# Minibinder design against a Listeria restriction endonuclease subunit S

The target was restriction endonuclease subunit S from Listeria, possibly a single domain of it.

Target sequence: MDPTLPSLDKVEWGEFNTHEIFDIQNSKPYHKNDLTESQKRGIPYVTRTSRNNGLECLVLPDDNFFSCPKNVVTFGAESVCFFSQPYEFITGNKMYYCIRKNSTDLSIEQCLFLQVAFTSSLEGTEYGYGIGLTGTRLSKRKIYLPLSDDKIPNWKYMEQY

The site centred on a hydrophobic patch formed by the target's Leu8, Leu112, Phe113, Val116 and Tyr161. Around it lay the acidic Asp9, Glu109 and Glu123, and an edge including Asn53, Phe83 and Pro86. The starting minibinder, 63 residues long, met this surface with two helices.

Starting sequence: MKEKLKKKAKRLIKEAKKEKKKGGKKSKKGMSLRIKLAKAILLVLPPEDQEDLIEEIEEILNS

Predicted structure:
């Protein structure tokens, strides 16, 4: 860690509108019955499970897959569990992933920080308790992130911390 | 990538222990965020790298 990096207590935080910072994509669903599970190698099959970083299993690659990009934060409409995906993946039904709007791709470290920030933004809400979290619903919410001197998200801090 | 993340998880756990000893509302919040981030990191690491660190996290939460 950079020794000049401020602690969480000293870094400035700001409130941001999710839709201004992120695009939230609804992934193409793949049904497990159409897939071939692999025990050792394959593409991650990410589903609405709350366990194992959302990983249900690995599946054999298929040239026809529309894979989701690596270094994104996933969530499911009903589970409302945010997980960071370090590799390209495919999903089951009602899954979403967050990408950075109009800018450079995220690092895995930034994804991990954002995973926690998104999870914290939903504390005290009814999402996951009978109310589904869609991409549109998340887009309309606010999120608290470290603030740079330029009053934008402090992407460098989120990566380095 | 895996070594850098493992090192960060270890640092966050160590810092969370420090925040727990301080006590108070602000220290509890700082501890919680560090633990949540450490847990998130562990989930993207191989299982063999997770066990001891998960145990340390549980000790912090249960003490």
């Amino acid at each position: 860690m950079d020794p000049t990096l401020p602690s969480l207590d000293k870094v400035e935080w700001g409130e941001f509108n999710t839709h201004e910072i992120f695009d939230i994509q609804n992934s193409k669903p793949y049904h497990k019955n159409d897939l071939t599970e692999s025990q050792k190698r394959g593409i991650p099959y990410v589903t609405r499970t709350s366990r194992n970083n959302g990983l249900e299993c690995l599946v054999l690659p298929d040239d026809n897959f529309f894979s989701c990009p690596k270094n994104v934060v996933t969530f499911g409409a009903e589970s409302v569990c945010f997980f960071s995906q370090p590799y390209e993946f495919i999903t089951g039904n009602k899954m979403y992933y967050c990408i950075r709007k109009n800018s450079t791709d995220l690092s895995i470290e930034q994804c991990l920080f954002l995973q926690v920030a998104f999870t914290s933004s939903l504390e005290g809400t009814e999402y996951g308790y009978g109310i589904g979290l869609t991409g549109t619903r998340l887009s309309k919410r606010k999120i608290y992130l470290p603030l740079s001197d330029d009053k934008i998200p402090n992407w460098k801090y989120m990566e380095q911390y | 990538m895996k070594e850098k993340l493992k090192k960060k998880a270890k640092r966050l756990i160590k810092e969370a222990k420090k925040e727990k000893k301080k006590g108070g509302k602000k220290s509890k919040k700082g501890m919680s965020l560090r633990i949540k981030l450490a847990k998130a990191i562990l989930l993207v690491l191989p299982p063999e790298d997770q066990e001891d660190l998960i145990e340390e996290i549980e000790e912090i939460l249960n003490s």

All structures were computational predictions, and the effects were calculated at the modelled interface rather than measured. Each design was compared with the working design, the best one up to that point. Mutations always refer to the binder.

## 1. K8F/K36I

In the binder's first helix, Lys8 hydrogen-bonded to the target's Glu159 backbone and touched Tyr161. In its second, Lys36 lay against the target's Val116 and paired with Glu123. Computed binding went down sharply. No reliable pose emerged, possibly because neither hydrophobic replacement could supply the lysines' polar links.

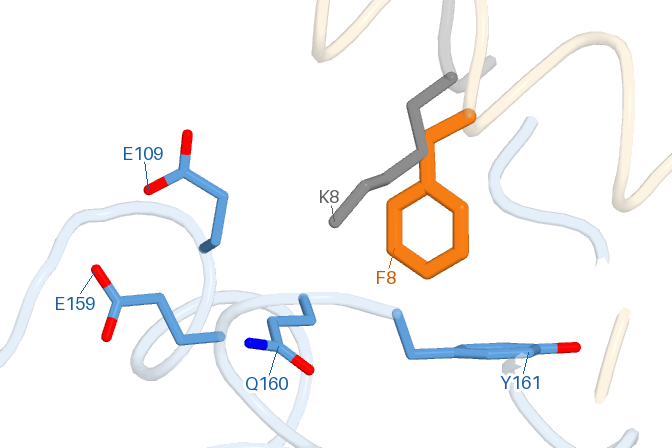
K8F near Glu159 and Tyr161, with the old side chain gray, the new one orange and target residues blue. Throughout, dashed lines are the polar contacts of just the one model drawn; the discussion ignores those that don't recur across predictions.

## 2. L37D/L43M

Binder Leu37 sat among the target's Leu112, Phe113, Val116 and Tyr161, while binder Leu43 touched Asn53 and Phe83 at the site's edge. The pair was predicted to be severely damaging, and the binder could not be placed with confidence. Burying a carboxylate in the hydrophobic patch was a likely cause, though L43M may have contributed.

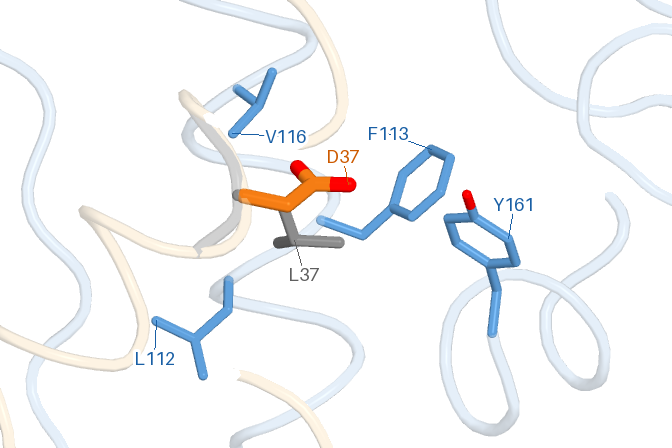
L37D, laid onto the earlier pose, among target Leu112, Phe113, Val116 and Tyr161.

## 3. R34K/V44I

Binder Arg34 touched target Leu8 and hydrogen-bonded to Tyr161, and binder Val44 rested on target Pro86 and Leu112. The mutations were predicted to be tolerated. The lysine only leaned on target Tyr161, while the isoleucine added target Ile108. Both preserved the original chemical character, which probably limited their effect.

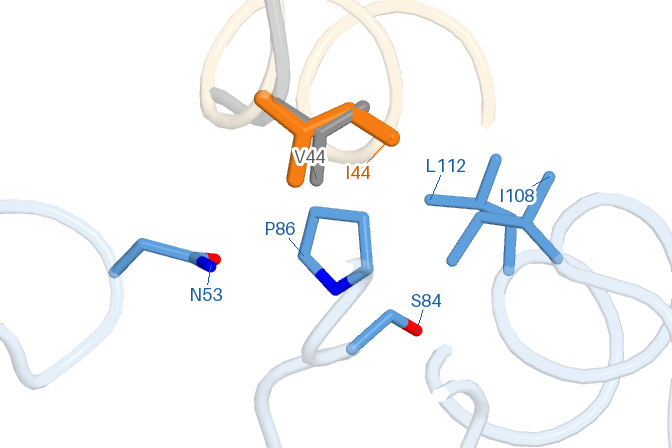
V44I beside target Pro86, Ile108 and Leu112.

## 4. L12I/R34Y

Binder Leu12 and Arg34 both contacted target Tyr161, the arginine also reaching Leu8. This design was predicted to bind much more weakly. The new tyrosine kept both partners, but the isoleucine only grazed Tyr161, and binder Lys4 lost its salt bridge to target Glu109. A rigid ring at position 34 may have shifted the helices.

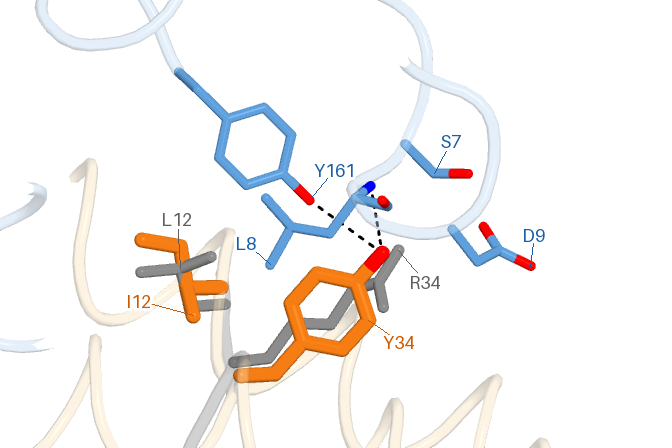
R34Y and L12I near target Leu8 and Tyr161.

## 5. L33F/I41T

On the second helix, binder Leu33 touched only target Leu8, and binder Ile41 hardly reached target Leu112. Computed binding went up, and this became the working design. The phenylalanine spanned the target's Leu8, Trp13, Phe113 and Val116, while the threonine settled against Leu112. Fuller coverage of the hydrophobic patch plausibly helped, although neither mutation was tested alone.

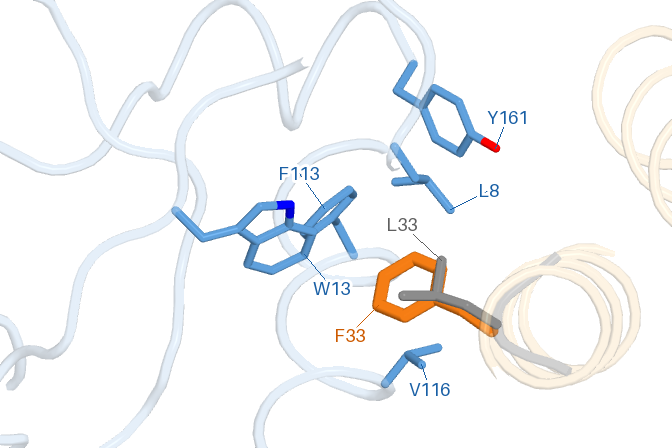
L33F among target Leu8, Trp13, Phe113 and Val116.

## 6. K8R/L43T

Binder Lys8 bonded to the target's Glu159 backbone, and binder Leu43 now touched just target Asn53. The variant was predicted to bind more weakly. The arginine hydrogen-bonded to the backbone of target Glu109, Met158 and Tyr161, and the threonine kept Asn53, so the contacts did not explain the decline.

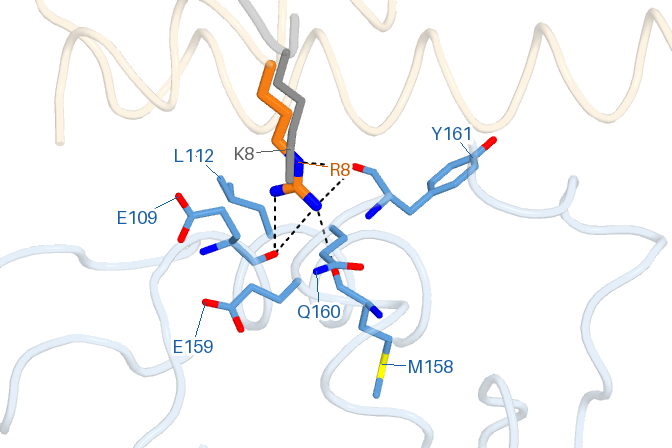
K8R near target Glu109, Met158, Glu159 and Tyr161.

## 7. L12Q/A40G

Binder Leu12 lay against target Tyr161, while binder Ala40 skimmed target Leu112 and Gln115. Computed binding hardly moved. The glutamine hydrogen-bonded to the Tyr161 backbone, perhaps offsetting the lost packing, and the glycine remained marginal to the interface.

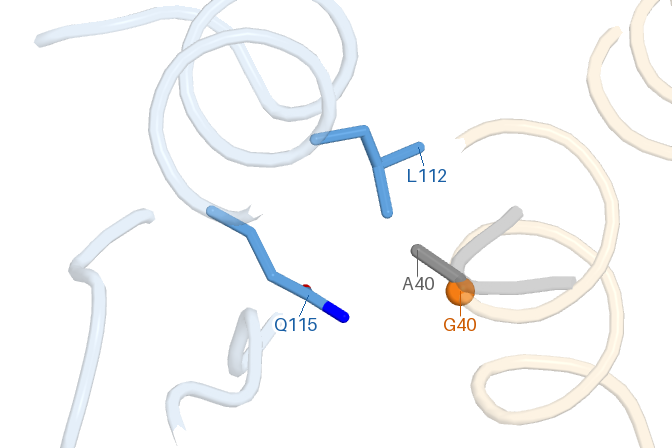
A40G opposite target Leu112 and Gln115.

## 8. L12S/R34Y

Binder Leu12 touched target Tyr161, and binder Arg34 bridged that residue and target Leu8. Replacing them was predicted to be highly damaging. The serine made no lasting contact, although the tyrosine hydrogen-bonded to both target residues. R34Y was shared with design 4, casting suspicion on the ring, but position 12 had changed both times.

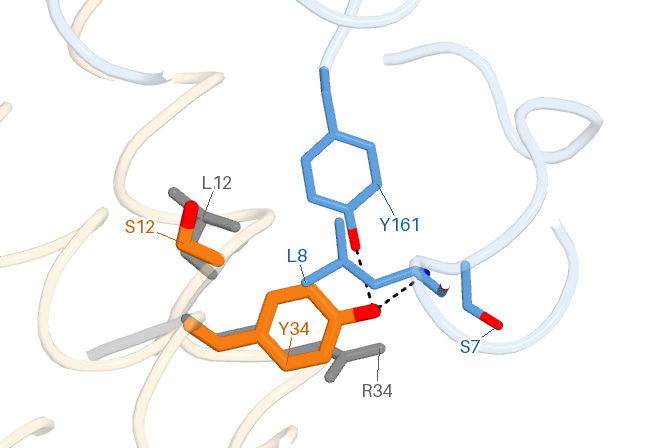
R34Y and L12S near target Ser7, Leu8 and Tyr161.

## 9. F33K/L37A

Together, binder Phe33 and Leu37 covered the hydrophobic patch, both touching target Phe113 and Val116. Computed binding went down steeply, and no dependable arrangement of the complex was found. Exchanging the ring for a charge while shortening its neighbour probably dismantled the interface's nonpolar core.

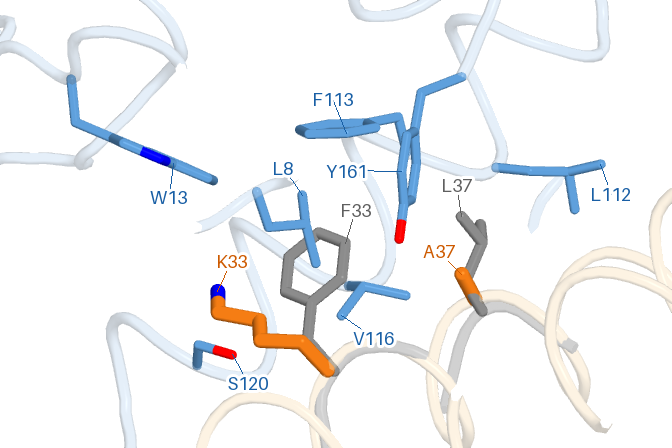
F33K and L37A, laid onto the earlier pose, facing target Leu8, Leu112, Phe113 and Val116.

## 10. K8I/L43I

Binder Lys8 held the target's Glu159 backbone, and binder Leu43 met target Asn53. The design was predicted to bind far more weakly. Binder Ile8 rested on target Glu109 without a hydrogen bond, while binder Ile43 reached target Asn52, Asn53 and Phe83. Binder Leu12 also left target Tyr161, suggesting a looser hold on the target's C-terminal end.

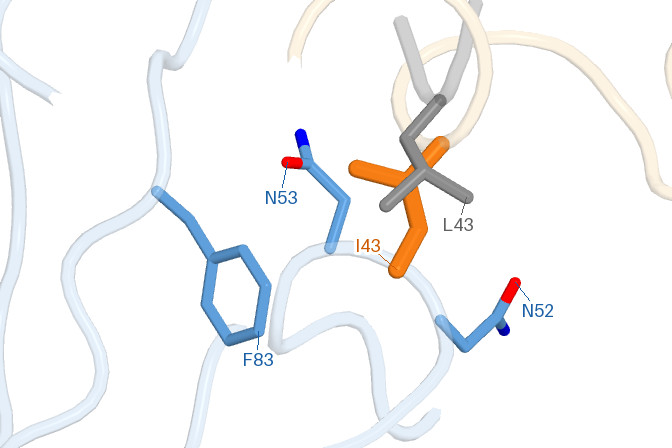
L43I beside target Asn52, Asn53 and Phe83.

## 11. L5V/R11M

Binder Leu5 leaned on target Glu109, and binder Arg11 touched target Met1 and bonded to the Tyr161 backbone. The pair was predicted to be damaging. The shorter valine lost steady contact, and the methionine kept only target Met1. Either loss could have loosened the first helix.

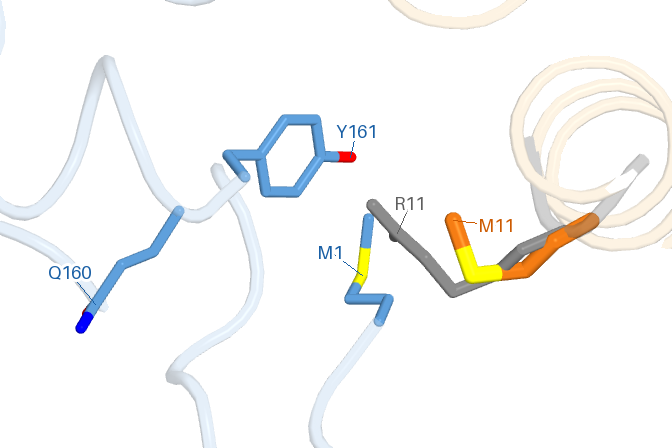
R11M near target Met1, Gln160 and Tyr161.

## 12. E15H/R34S

Binder Glu15 and Arg34 each hydrogen-bonded to target Tyr161, and the arginine also touched Leu8. Computed binding stayed about level. Histidine and serine both retained the bonds to Tyr161, suggesting that arginine's length and charge were dispensable here.

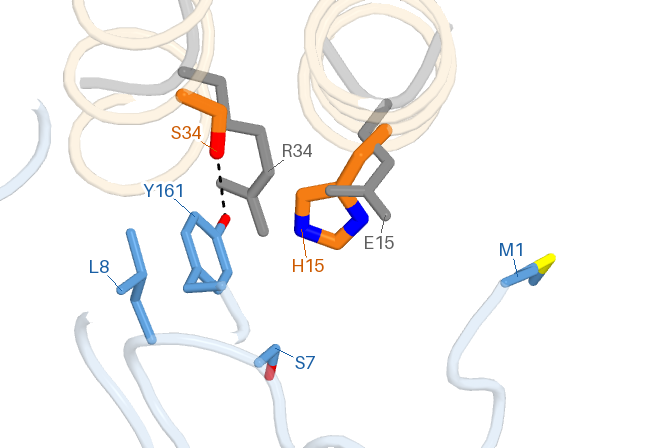
R34S and E15H around target Leu8 and Tyr161.

## 13. G30E/L43Q

Binder Gly30 scarcely reached target Leu8, and binder Leu43 rested on target Asn53. This variant was predicted to bind more tightly and became the working design, retaining L33F/I41T. The glutamate lay against target Ser7 and Leu8 and hydrogen-bonded to the Leu8 backbone and to Tyr161. These links may have outweighed repulsion from nearby target Asp9. The glutamine stayed on Asn53 and may also have suited that polar neighbour.

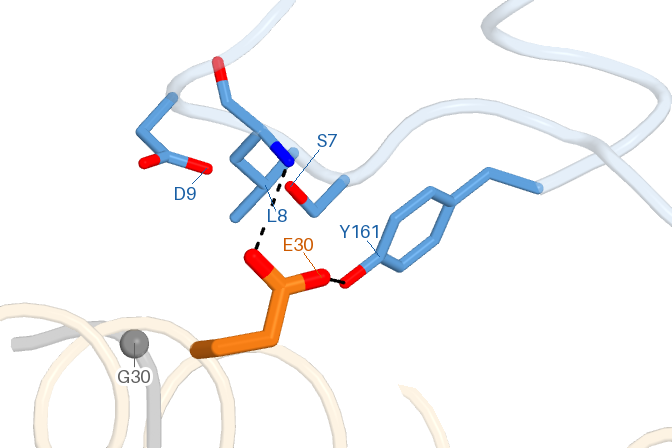
G30E beside target Ser7, Leu8, Asp9 and Tyr161.

## 14. L12A/L37I

Binder Leu12 touched target Tyr161, and binder Leu37 contacted target Leu112, Val116 and Tyr161. These mutations were predicted to be tolerated. The alanine had no stable partner, while the isoleucine kept Val116 and Tyr161. Packing from position 12 thus seemed optional, and isoleucine apparently preserved enough hydrophobic bulk at 37.

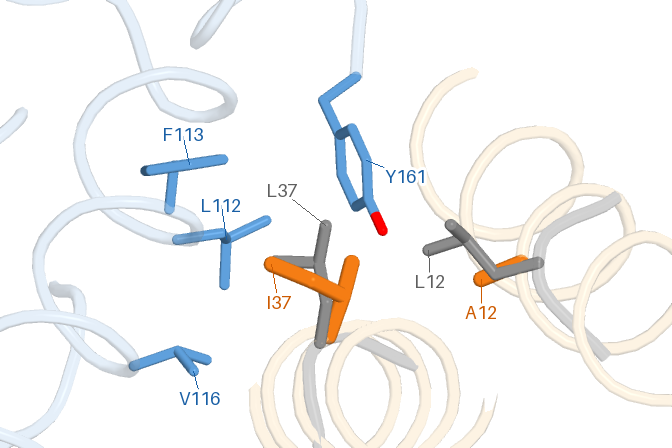
L37I and L12A near target Leu112, Val116 and Tyr161.

## 15. K4R/K26A

Binder Lys4 and Lys26 formed salt bridges with target Glu109 and Asp9, respectively. There was little change in computed binding. The arginine maintained the first bridge, whereas the alanine only brushed Asp9. The second bridge probably contributed little, as is common for ion pairs exposed to water.

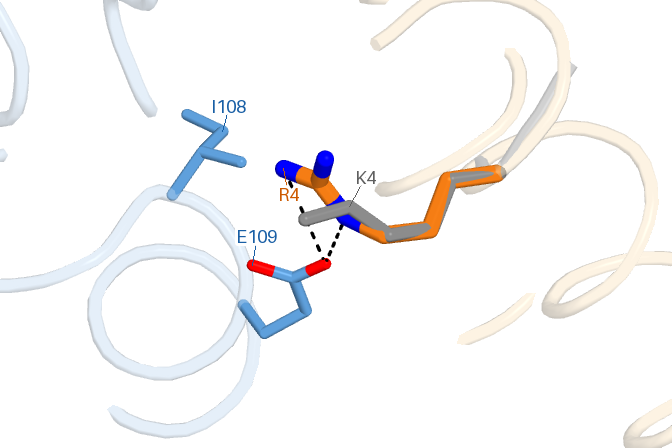
K4R beside target Ile108 and Glu109.

## 16. K26N/V44N

Binder Lys26 paired with target Asp9, and binder Val44 sat on target Pro86. The design was predicted to bind about as tightly as the working design. Binder Asn26 hydrogen-bonded to Asp9, and binder Asn44 bonded to target Asn53 while keeping Pro86. Both margins of the site appeared to accept neutral polar groups.

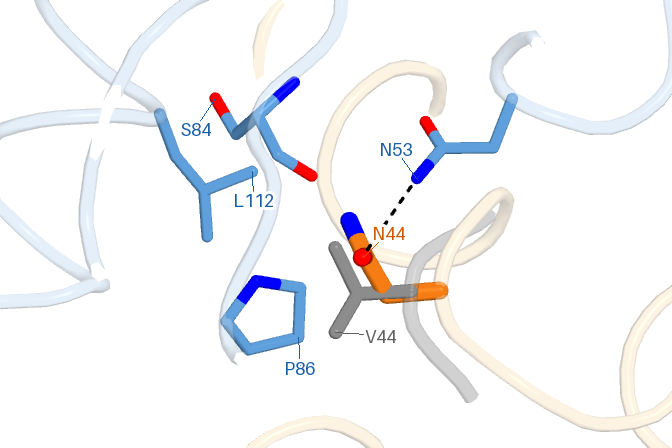
V44N near target Asn53 and Pro86.

## 17. K2E/V44I

Binder Lys2 had no consistent partner, while binder Val44 touched target Pro86. Computed binding was essentially unchanged. The glutamate grazed target Tyr87, and the isoleucine added target Ile108 and Leu112. As in design 3, extra packing at this edge seemed to bring little benefit.

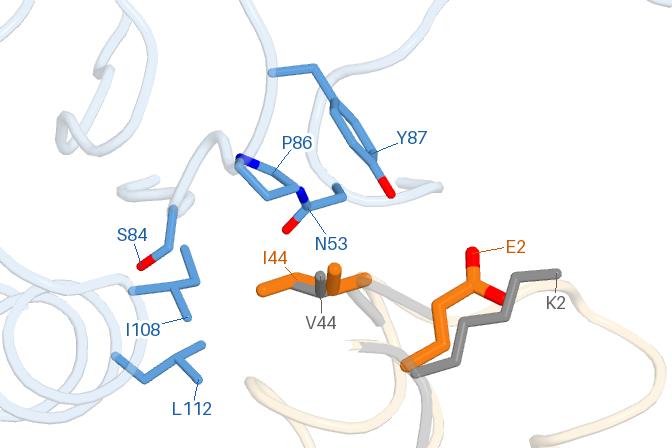
V44I and K2E near target Pro86, Tyr87, Ile108 and Leu112.

## 18. L12W/K36F

Binder Leu12 met target Tyr161, and binder Lys36 lay across target Val116 and paired with Glu123. The two aromatic replacements were predicted to be strongly damaging. The tryptophan touched Tyr161 and bonded to its backbone, and the phenylalanine kept Val116 but lost the salt bridge. Binder Glu30 also lost its bond to target Leu8. The missing charge pair would fit design 1, though the bulky tryptophan may also have disturbed the fit.

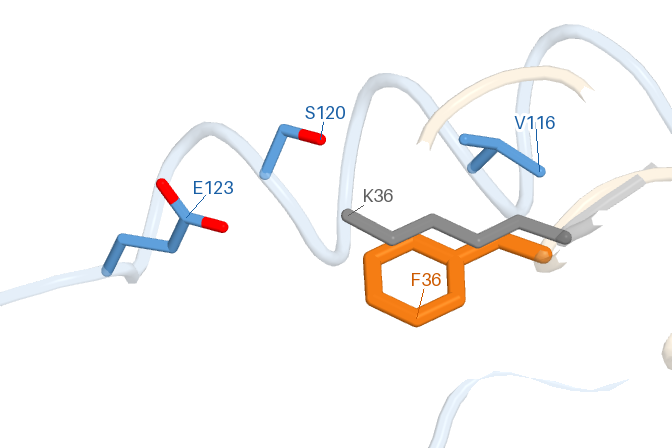
K36F beside target Val116, Ser120 and Glu123.

## The final design and what the target wants

The best design overall was design 13, carrying G30E/L33F/I41T/L43Q. It was predicted to bind more tightly than the starting design, and its interface was modelled with confidence.

Final sequence: MKEKLKKKAKRLIKEAKKEKKKGGKKSKKEMSFRIKLAKATLQVLPPEDQEDLIEEIEEILNS

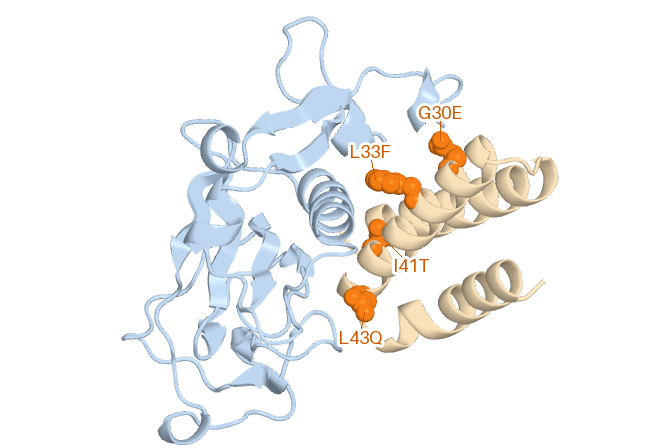
The final complex, with the target pale blue, the binder pale orange and the mutated side chains as orange spheres.

The predictions favored a hydrophobic centre on the binder's second helix, with phenylalanine at 33 and leucine or isoleucine at 37 covering the patch around target Val116 and Tyr161. Around that centre they favored polar anchors: glutamate at 30 against target Ser7 and Leu8, lysine at 36 opposite target Glu123, and lysine at 8 and arginine at 11 on the target's C-terminal backbone. Threonine at 41 and glutamine at 43 accompanied the gains. Because mutations came in pairs, these individual preferences remained inferences.

Binder positions 26 and 44 accepted varied side chains, and 12 accepted glutamine or alanine, without a computed gain. The predictions argued against charging or shrinking the hydrophobic centre, making the lysine anchors hydrophobic, and placing tyrosine at 34, where lysine and serine were tolerated. Additional contacts alone did not reliably raise computed binding.